Designing a minibinder for a bacterial HEPN domain

The surface this binder covers is a largely helical face of a bacterial HEPN domain-containing protein, where hydrophobic side chains mix with polar and charged ones. The binder has 94 residues and meets that face with two helices. All structures and outcomes here are computed, so each change in binding is a prediction rather than a measurement.

The target sequence is MNNNLKELIHYRIEQAEESMRAAEILFENGSFRASVNRSYYAMFYMVLALLTIESKETSKHSGAISLFDKIFVKRGLFSVYLSRWLHYAFSKRMDADYNPIHSISLEETSEILNHAQEFIIKVKDYLQKNS

The starting binder is SSSSSSSSSSESYESQIRSLREKIRILKPLVVEAGEDARSARRAYRRAERRGRRRSARRARRDELEEAALAEEVKGLIRKLEARLEEVKRLAAQ

Predicted complex (target, then binder):
Amino acid sequence: MNNNLKELIHYRIEQAEESMRAAEILFENGSFRASVNRSYYAMFYMVLALLTIESKETSKHSGAISLFDKIFVKRGLFSVYLSRWLHYAFSKRMDADYNPIHSISLEETSEILNHAQEFIIKVKDYLQKNS
Amino acid sequence: SSSSSSSSSSESYESQIRSLREKIRILKPLVVEAGEDARSARRAYRRAERRGRRRSARRARRDELEEAALAEEVKGLIRKLEARLEEVKRLAAQ
């Protein structure tokens, strides 16, 4: 893998970690929908890092999630739970009613936050072993 | 001790200041990113509208409003953290 791809992978990991820290700050301050948004992006950026290893690129969120499922989950490289967590966070981000306080509890936000933290850990471990 | 906790708060003021500055540093780029995403969604809305693609236009409009709302919420939080930072700095100077 060439140095440009390794640099892009590191950049995506940094984006994920920054998103995770933002999600934590937003959660601490009661901004639950924004916290879920950043938790989703933390996982999404890790997916982009994985796709860089596989020389796959997409500008669409649903395309990236589908490729993650196809390449990594269906082939047994990651637990189906990582796919479920990514899809759930994506669906909560895409809620179309535009009421930022309407349906996301502290408990649900905390759960998604914890899922994103574990997702980052597991994907970083894979990236370190396969790069 | 058990009094006004001002002595305990005095030692923690430097830690609070560092923590608040770090949180503000982390959140500021998010405002920029959400603002850029809102503008991108607005351009997608205009393209879809010109092409008569009403479903795509509605989706792009929702994206624009969501990203703009995110930017405004994060800006509000940053203002609260900046106000708290100035208050902690004032207390630490006493």

Each mutant is made from and compared with the working design, the best so far. Substitutions are always in the binder.

Would you expect tyrosine in place of Ser4, leucine in place of Asp37 and glutamate in place of Ser56 to destabilise the complex? No, it is predicted to be stabilised. Asp37 only grazes the target's Tyr41, whereas leucine rests against it, a natural pairing for an aromatic ring. Glu56 just reaches the target's Lys60, and position 4 stays off the interface. Elsewhere, binder Asp63 gains a salt bridge to the target's Arg93. The substitutions share the credit, and all three enter the working design.

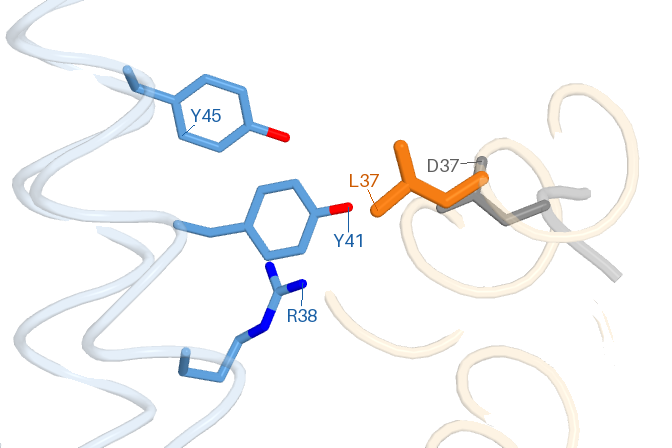
Leucine (orange) in place of Asp37 (gray), with the target's Arg38, Tyr41 and Tyr45 (blue). Here and below, any dashes link polar atoms that lie close in one sampled model; the text follows the consensus of the predictions, so the two can differ.

Can you tell whether aspartate in place of Ala60 and threonine in place of Leu70 damage the interface? They do not; binding likely benefits. Asp60 brings a negative charge to the edge of the target's Lys60, which alanine does not contact. Threonine sits more lightly than leucine on the target's Ala34 and Asn37, and may suit those partly polar surroundings. Both are carried forward.

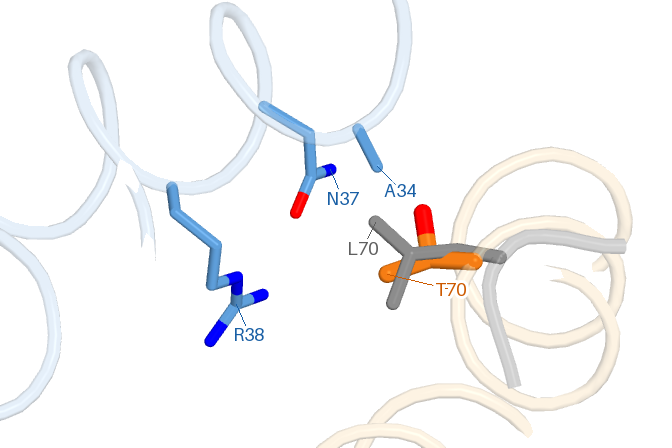
Threonine in place of Leu70, with the target's Ala34, Asn37 and Arg38.

Gain, loss or no change from threonine in place of Ser2 and serine in place of Lys23? Essentially no predicted change. Position 2 is away from the target, and serine still touches the target's Ile25, as lysine does. A long, positive side chain seems dispensable here. The working design stays as it is.

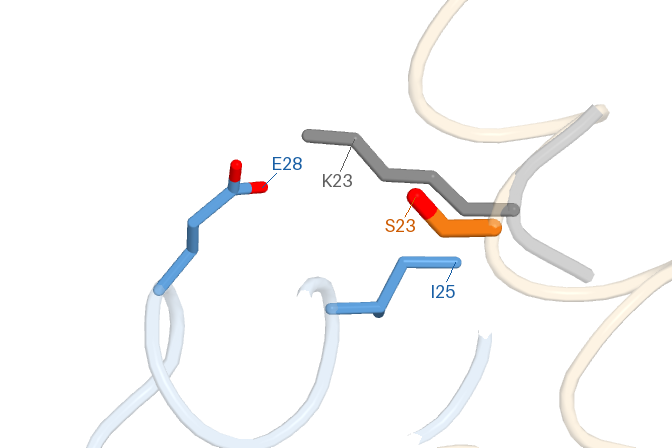
Serine in place of Lys23, with the target's Ile25 and Glu28.

Consider leucine in place of Ser3 and methionine in place of Glu66. Do they raise, lower or preserve binding? They are predicted roughly to preserve it. Position 3 makes no lasting contact. Methionine gives up glutamate's salt bridge to the target's Arg33 and hydrogen bond to its Asn37, but lies against that asparagine, which may compensate. Neither is kept.

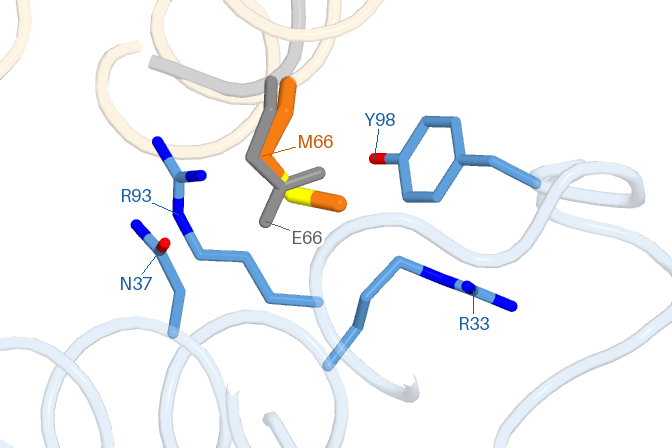
Methionine in place of Glu66, with the target's Arg33, Asn37, Arg93 and Tyr98.

Is a mutant with glutamate in place of both Leu27 and Thr70, and aspartate in place of Glu73, worth pursuing? No, it is predicted to bind far worse, and in a different pose. Position 27 leaves the target's hydrophobic Ala22, Ile25 and Leu26 for its Tyr11, Arg12 and Gln15. Glu70 pairs with the target's Arg38, while Asp73 loses touch. A charge on the hydrophobic patch may drive the move, though nothing isolates it.

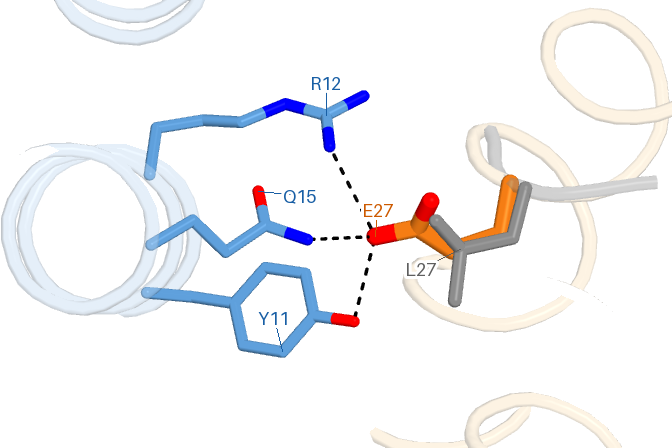
Glutamate in place of Leu27, with the old binder laid onto the new pose and the target's Tyr11, Arg12 and Gln15.

In what direction, if any, would alanine in place of Glu66, methionine in place of Glu67 and lysine in place of Glu73 move binding? Sharply downward, by prediction. Three acids vanish from beside the target's Arg33, Arg38 and Arg93. Met67 still leans on the target's Tyr41 but loses glutamate's salt bridges and its hydrogen bonds to that tyrosine and the target's Asn37. Ala66 and Lys73 make only faint contact. The combined loss of polar contacts is a plausible cause.

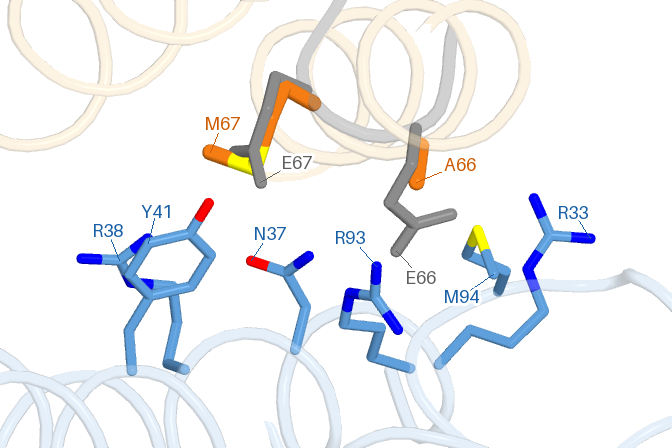
Methionine in place of Glu67 and alanine in place of Glu66, with target residues including Arg33, Asn37, Tyr41 and Arg93.

Would you expect glycine in place of both Asp60 and Leu77, with asparagine in place of Glu73, to destabilise the complex? Yes, it is likely much destabilised. Position 60 lets go of the target's Lys60, and positions 73 and 77 now only skim its Ala34 and Asn29, respectively. Glycine also tends to weaken helices, which may add to the cost.

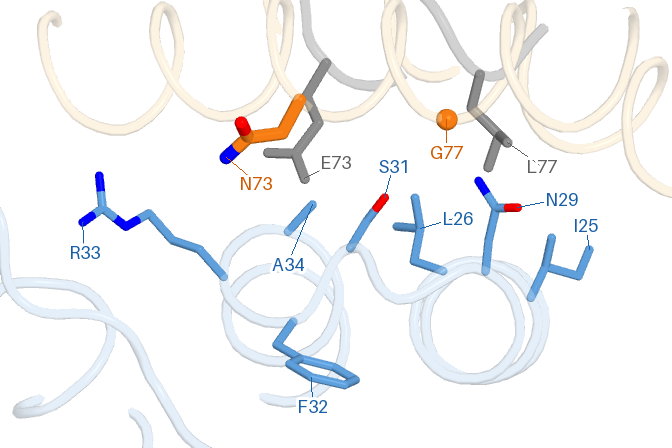
Asparagine in place of Glu73 and glycine in place of Leu77, with target residues including Asn29, Ser31 and Ala34.

Do glutamine in place of Glu33, methionine in place of Leu37 and aspartate in place of Glu67 damage the interface? Yes, binding likely suffers. Gln33 trades a salt bridge to the target's Arg38 and a hydrogen bond to its Tyr45 for a hydrogen bond to its Glu18. Met37 still covers the target's Tyr41, and Asp67 keeps its hydrogen bonds but also loses Arg38. Leaving that arginine without either acid may be the problem.

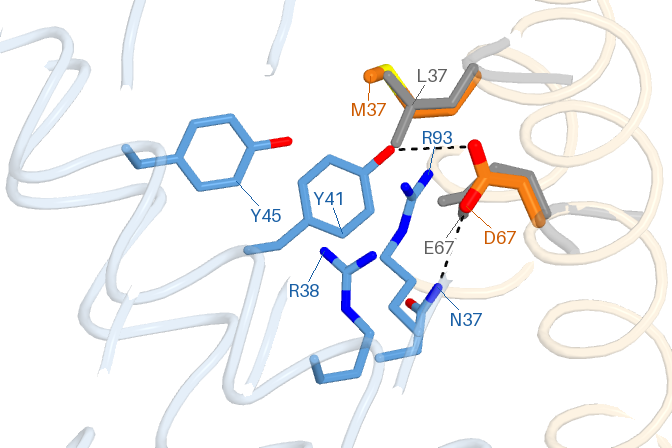
Aspartate in place of Glu67 and methionine in place of Leu37, with target residues including Arg38, Tyr41 and Arg93.

Gain, loss or no change from glutamine in place of Lys23 and tyrosine in place of Glu67? A large predicted loss. Gln23 keeps contact with the target's Ile25. Tyr67 hydrogen-bonds to the target's Tyr41 but loses its Asn37, Arg38 and Arg93, and binder Leu37 comes off Tyr41. Since position 23 tolerates serine, the bulky ring is the likelier cause.

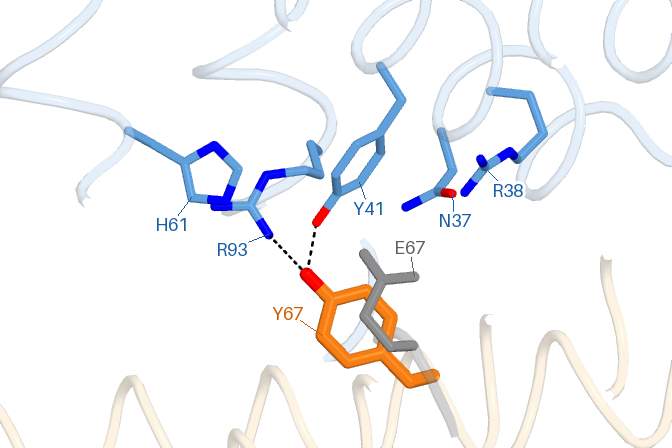
Tyrosine in place of Glu67, with target residues including Asn37, Arg38, Tyr41 and Arg93.

Consider asparagine in place of both Pro29 and Glu67, with glutamine in place of Glu36. Do they raise, lower or preserve binding? They are predicted to raise it. Asn67 forfeits the salt bridges but keeps hydrogen bonds to the target's Asn37 and Tyr41, suggesting that these matter more than charge. Position 36 remains off the interface. Binder Asn29 brushes the target's Glu18, which also gains a salt bridge from binder Arg25 and contact with binder Ile26. Removing proline may let the first helix settle, though its effect is not isolated. All three join the working design.

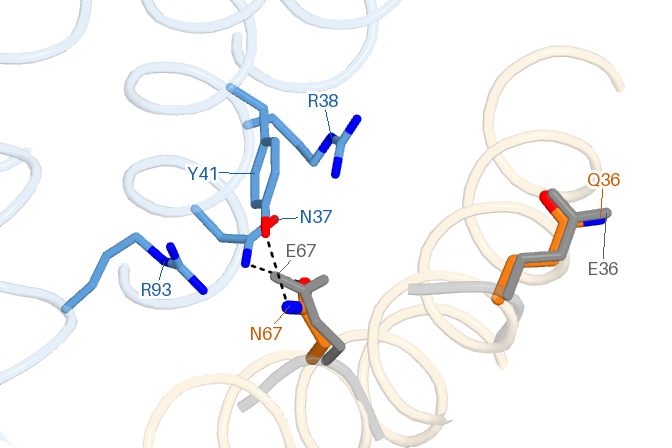
Asparagine in place of Glu67 and glutamine in place of Glu36, with the target's Asn37, Arg38, Tyr41 and Arg93.

Is a mutant with asparagine in place of Glu33, glutamine in place of Glu66 and valine in place of Glu73 worth pursuing? No, it is expected to bind worse. Asn33 loses the target's Arg38 and Tyr45, and valine cannot keep glutamate's bonds to its Ser31 and Arg33. Gln66 loses a salt bridge to the target's Arg93 but hydrogen-bonds to its Asp97. Given the earlier tolerance at position 66, the other two are stronger suspects.

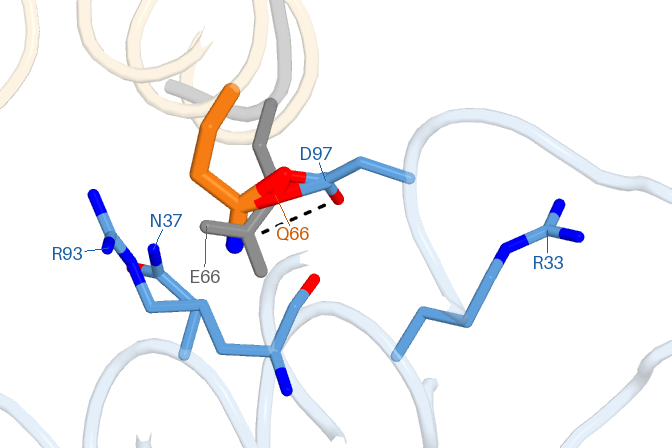
Glutamine in place of Glu66, with the target's Arg33, Asn37, Arg93 and Asp97.

Which way, if any, would aspartate in place of Asn29, lysine in place of Glu56 and methionine in place of Glu73 move binding? Downward, in the prediction. Asp29 sets a negative charge beside the target's Glu18. Binder Glu56 and Asp60 both pair with the target's Lys60 in the working design, and both pairs now break. Met73 touches the target's Ser31 but loses the polar bonds. Each change plausibly worsens the charge match.

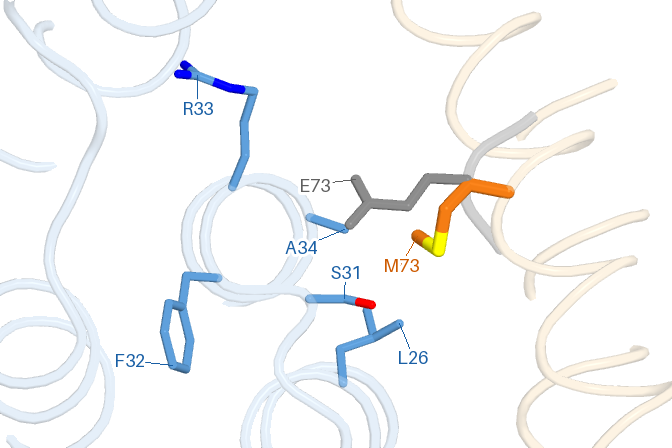
Methionine in place of Glu73, with target residues including Ser31, Arg33 and Ala34.

Would you expect valine in place of Ile26, proline in place of Arg54 and isoleucine in place of Glu66 to destabilise the complex? No, its stability likely stays about the same. Val26 keeps isoleucine's partners, and position 54 is off the interface. Ile66 loses its polar bonds but nestles against the target's Asn37, Arg93 and Met94, again suggesting that nonpolar contact can stand in. None is carried forward.

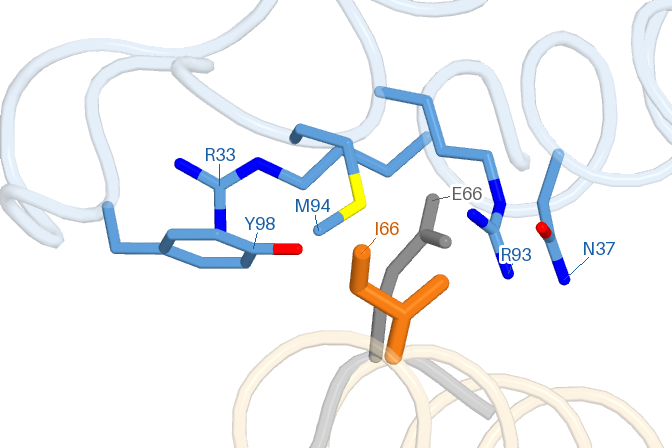
Isoleucine in place of Glu66, with target residues including Asn37, Arg93 and Met94.

Can you tell whether isoleucine in place of Arg62, arginine in place of Glu73 and tyrosine in place of Leu77 damage the interface? Yes, binding likely suffers. Ile62 keeps the target's Met94 and adds its Tyr98, while Tyr77 retains its Asn29. Arg73, however, loses the target's Ser31 and faces its Arg33 with a like charge, probably outweighing the added contact.

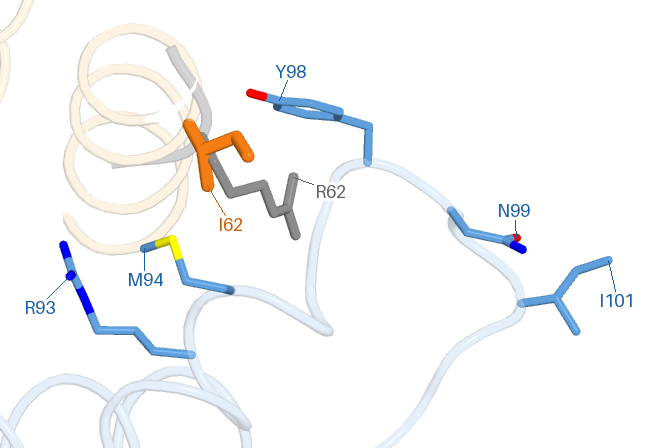
Isoleucine in place of Arg62, with target residues including Arg93, Met94 and Tyr98.

Gain, loss or no change from glutamine in place of Lys23, tryptophan in place of Asp60 and tyrosine in place of Glu66? A predicted loss. These positions give up salt bridges to the target's Glu28, Lys60 and Arg93, respectively, and binder Arg25 loses its bridge to the target's Glu18. Both new rings lie against the target, but that apparently does not repay the lost charge pairs.

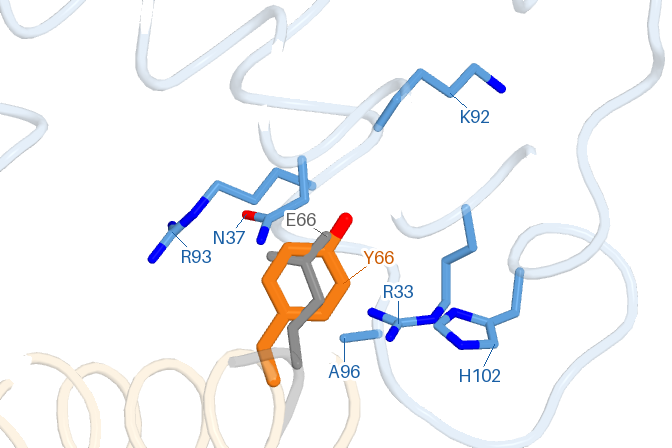
Tyrosine in place of Glu66, with target residues including Arg33, Asn37 and Arg93.

Consider histidine in place of Arg25, valine in place of Leu27 and isoleucine in place of Ala44. Do they raise, lower or preserve binding? They are predicted to lower it. Histidine, shorter and mostly neutral, loses the salt bridge to the target's Glu18. Valine reaches the target's Ile25 but no longer its Leu26, and position 44 loses a faint contact with its Lys60. Salt bridges from binder Asp60 and Glu66 also go, so the cost may be shared.

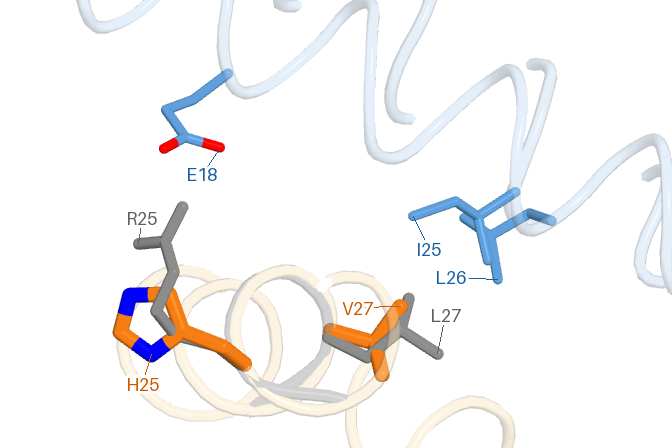
Valine in place of Leu27 and histidine in place of Arg25, with the target's Glu18, Ile25 and Leu26.

The best design overall comes from the tenth mutant and is predicted to bind far better than the start, with a confidently modelled interface. It carries Tyr4, Asn29, Gln36, Leu37, Glu56, Asp60, Asn67 and Thr70.

Its sequence is SSSYSSSSSSESYESQIRSLREKIRILKNLVVEAGQLARSARRAYRRAERRGRRREARRDRRDELENAATAEEVKGLIRKLEARLEEVKRLAAQ

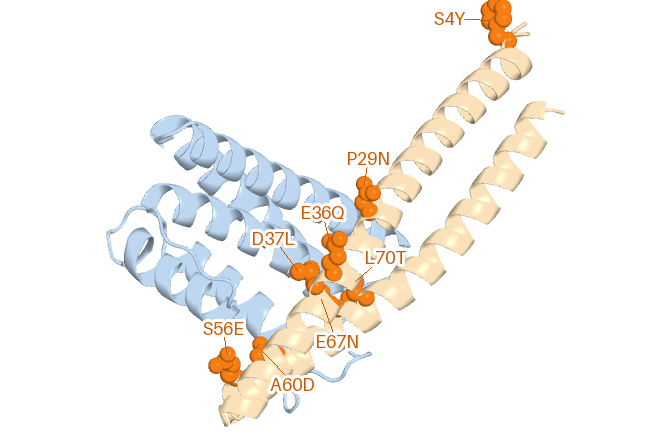
The final complex, with the target pale blue, the binder pale orange and side chains that differ from the start as orange spheres.

Because substitutions come in groups, what the predictions favor at any one position is an inference. On the binder's first helix, they favor hydrophobic side chains at 26 and 27 against the target's Ala22, Ile25 and Leu26, and leucine at 37 against its Tyr41. Binder Arg25 pairs with the target's Glu18, and binder Glu33 with its Arg38 and Tyr45.

On the second helix, they favor acids at 56 and 60 for the target's Lys60, aspartate at 63 for its Arg93, and a compact hydrogen-bonding side chain at 67 for its Asn37 and Tyr41. Threonine suits 70 and leucine suits 77. Glutamate at 73 engages the target's Ser31 and Arg33, and every mutant replacing it is predicted to bind worse. Positions 23 and 66 allow some variety. The predictions disfavor charge at 27, large side chains such as tyrosine or methionine at 67, glycine at contact positions in the second helix, and like charges facing the target's Glu18, Arg33 or Lys60.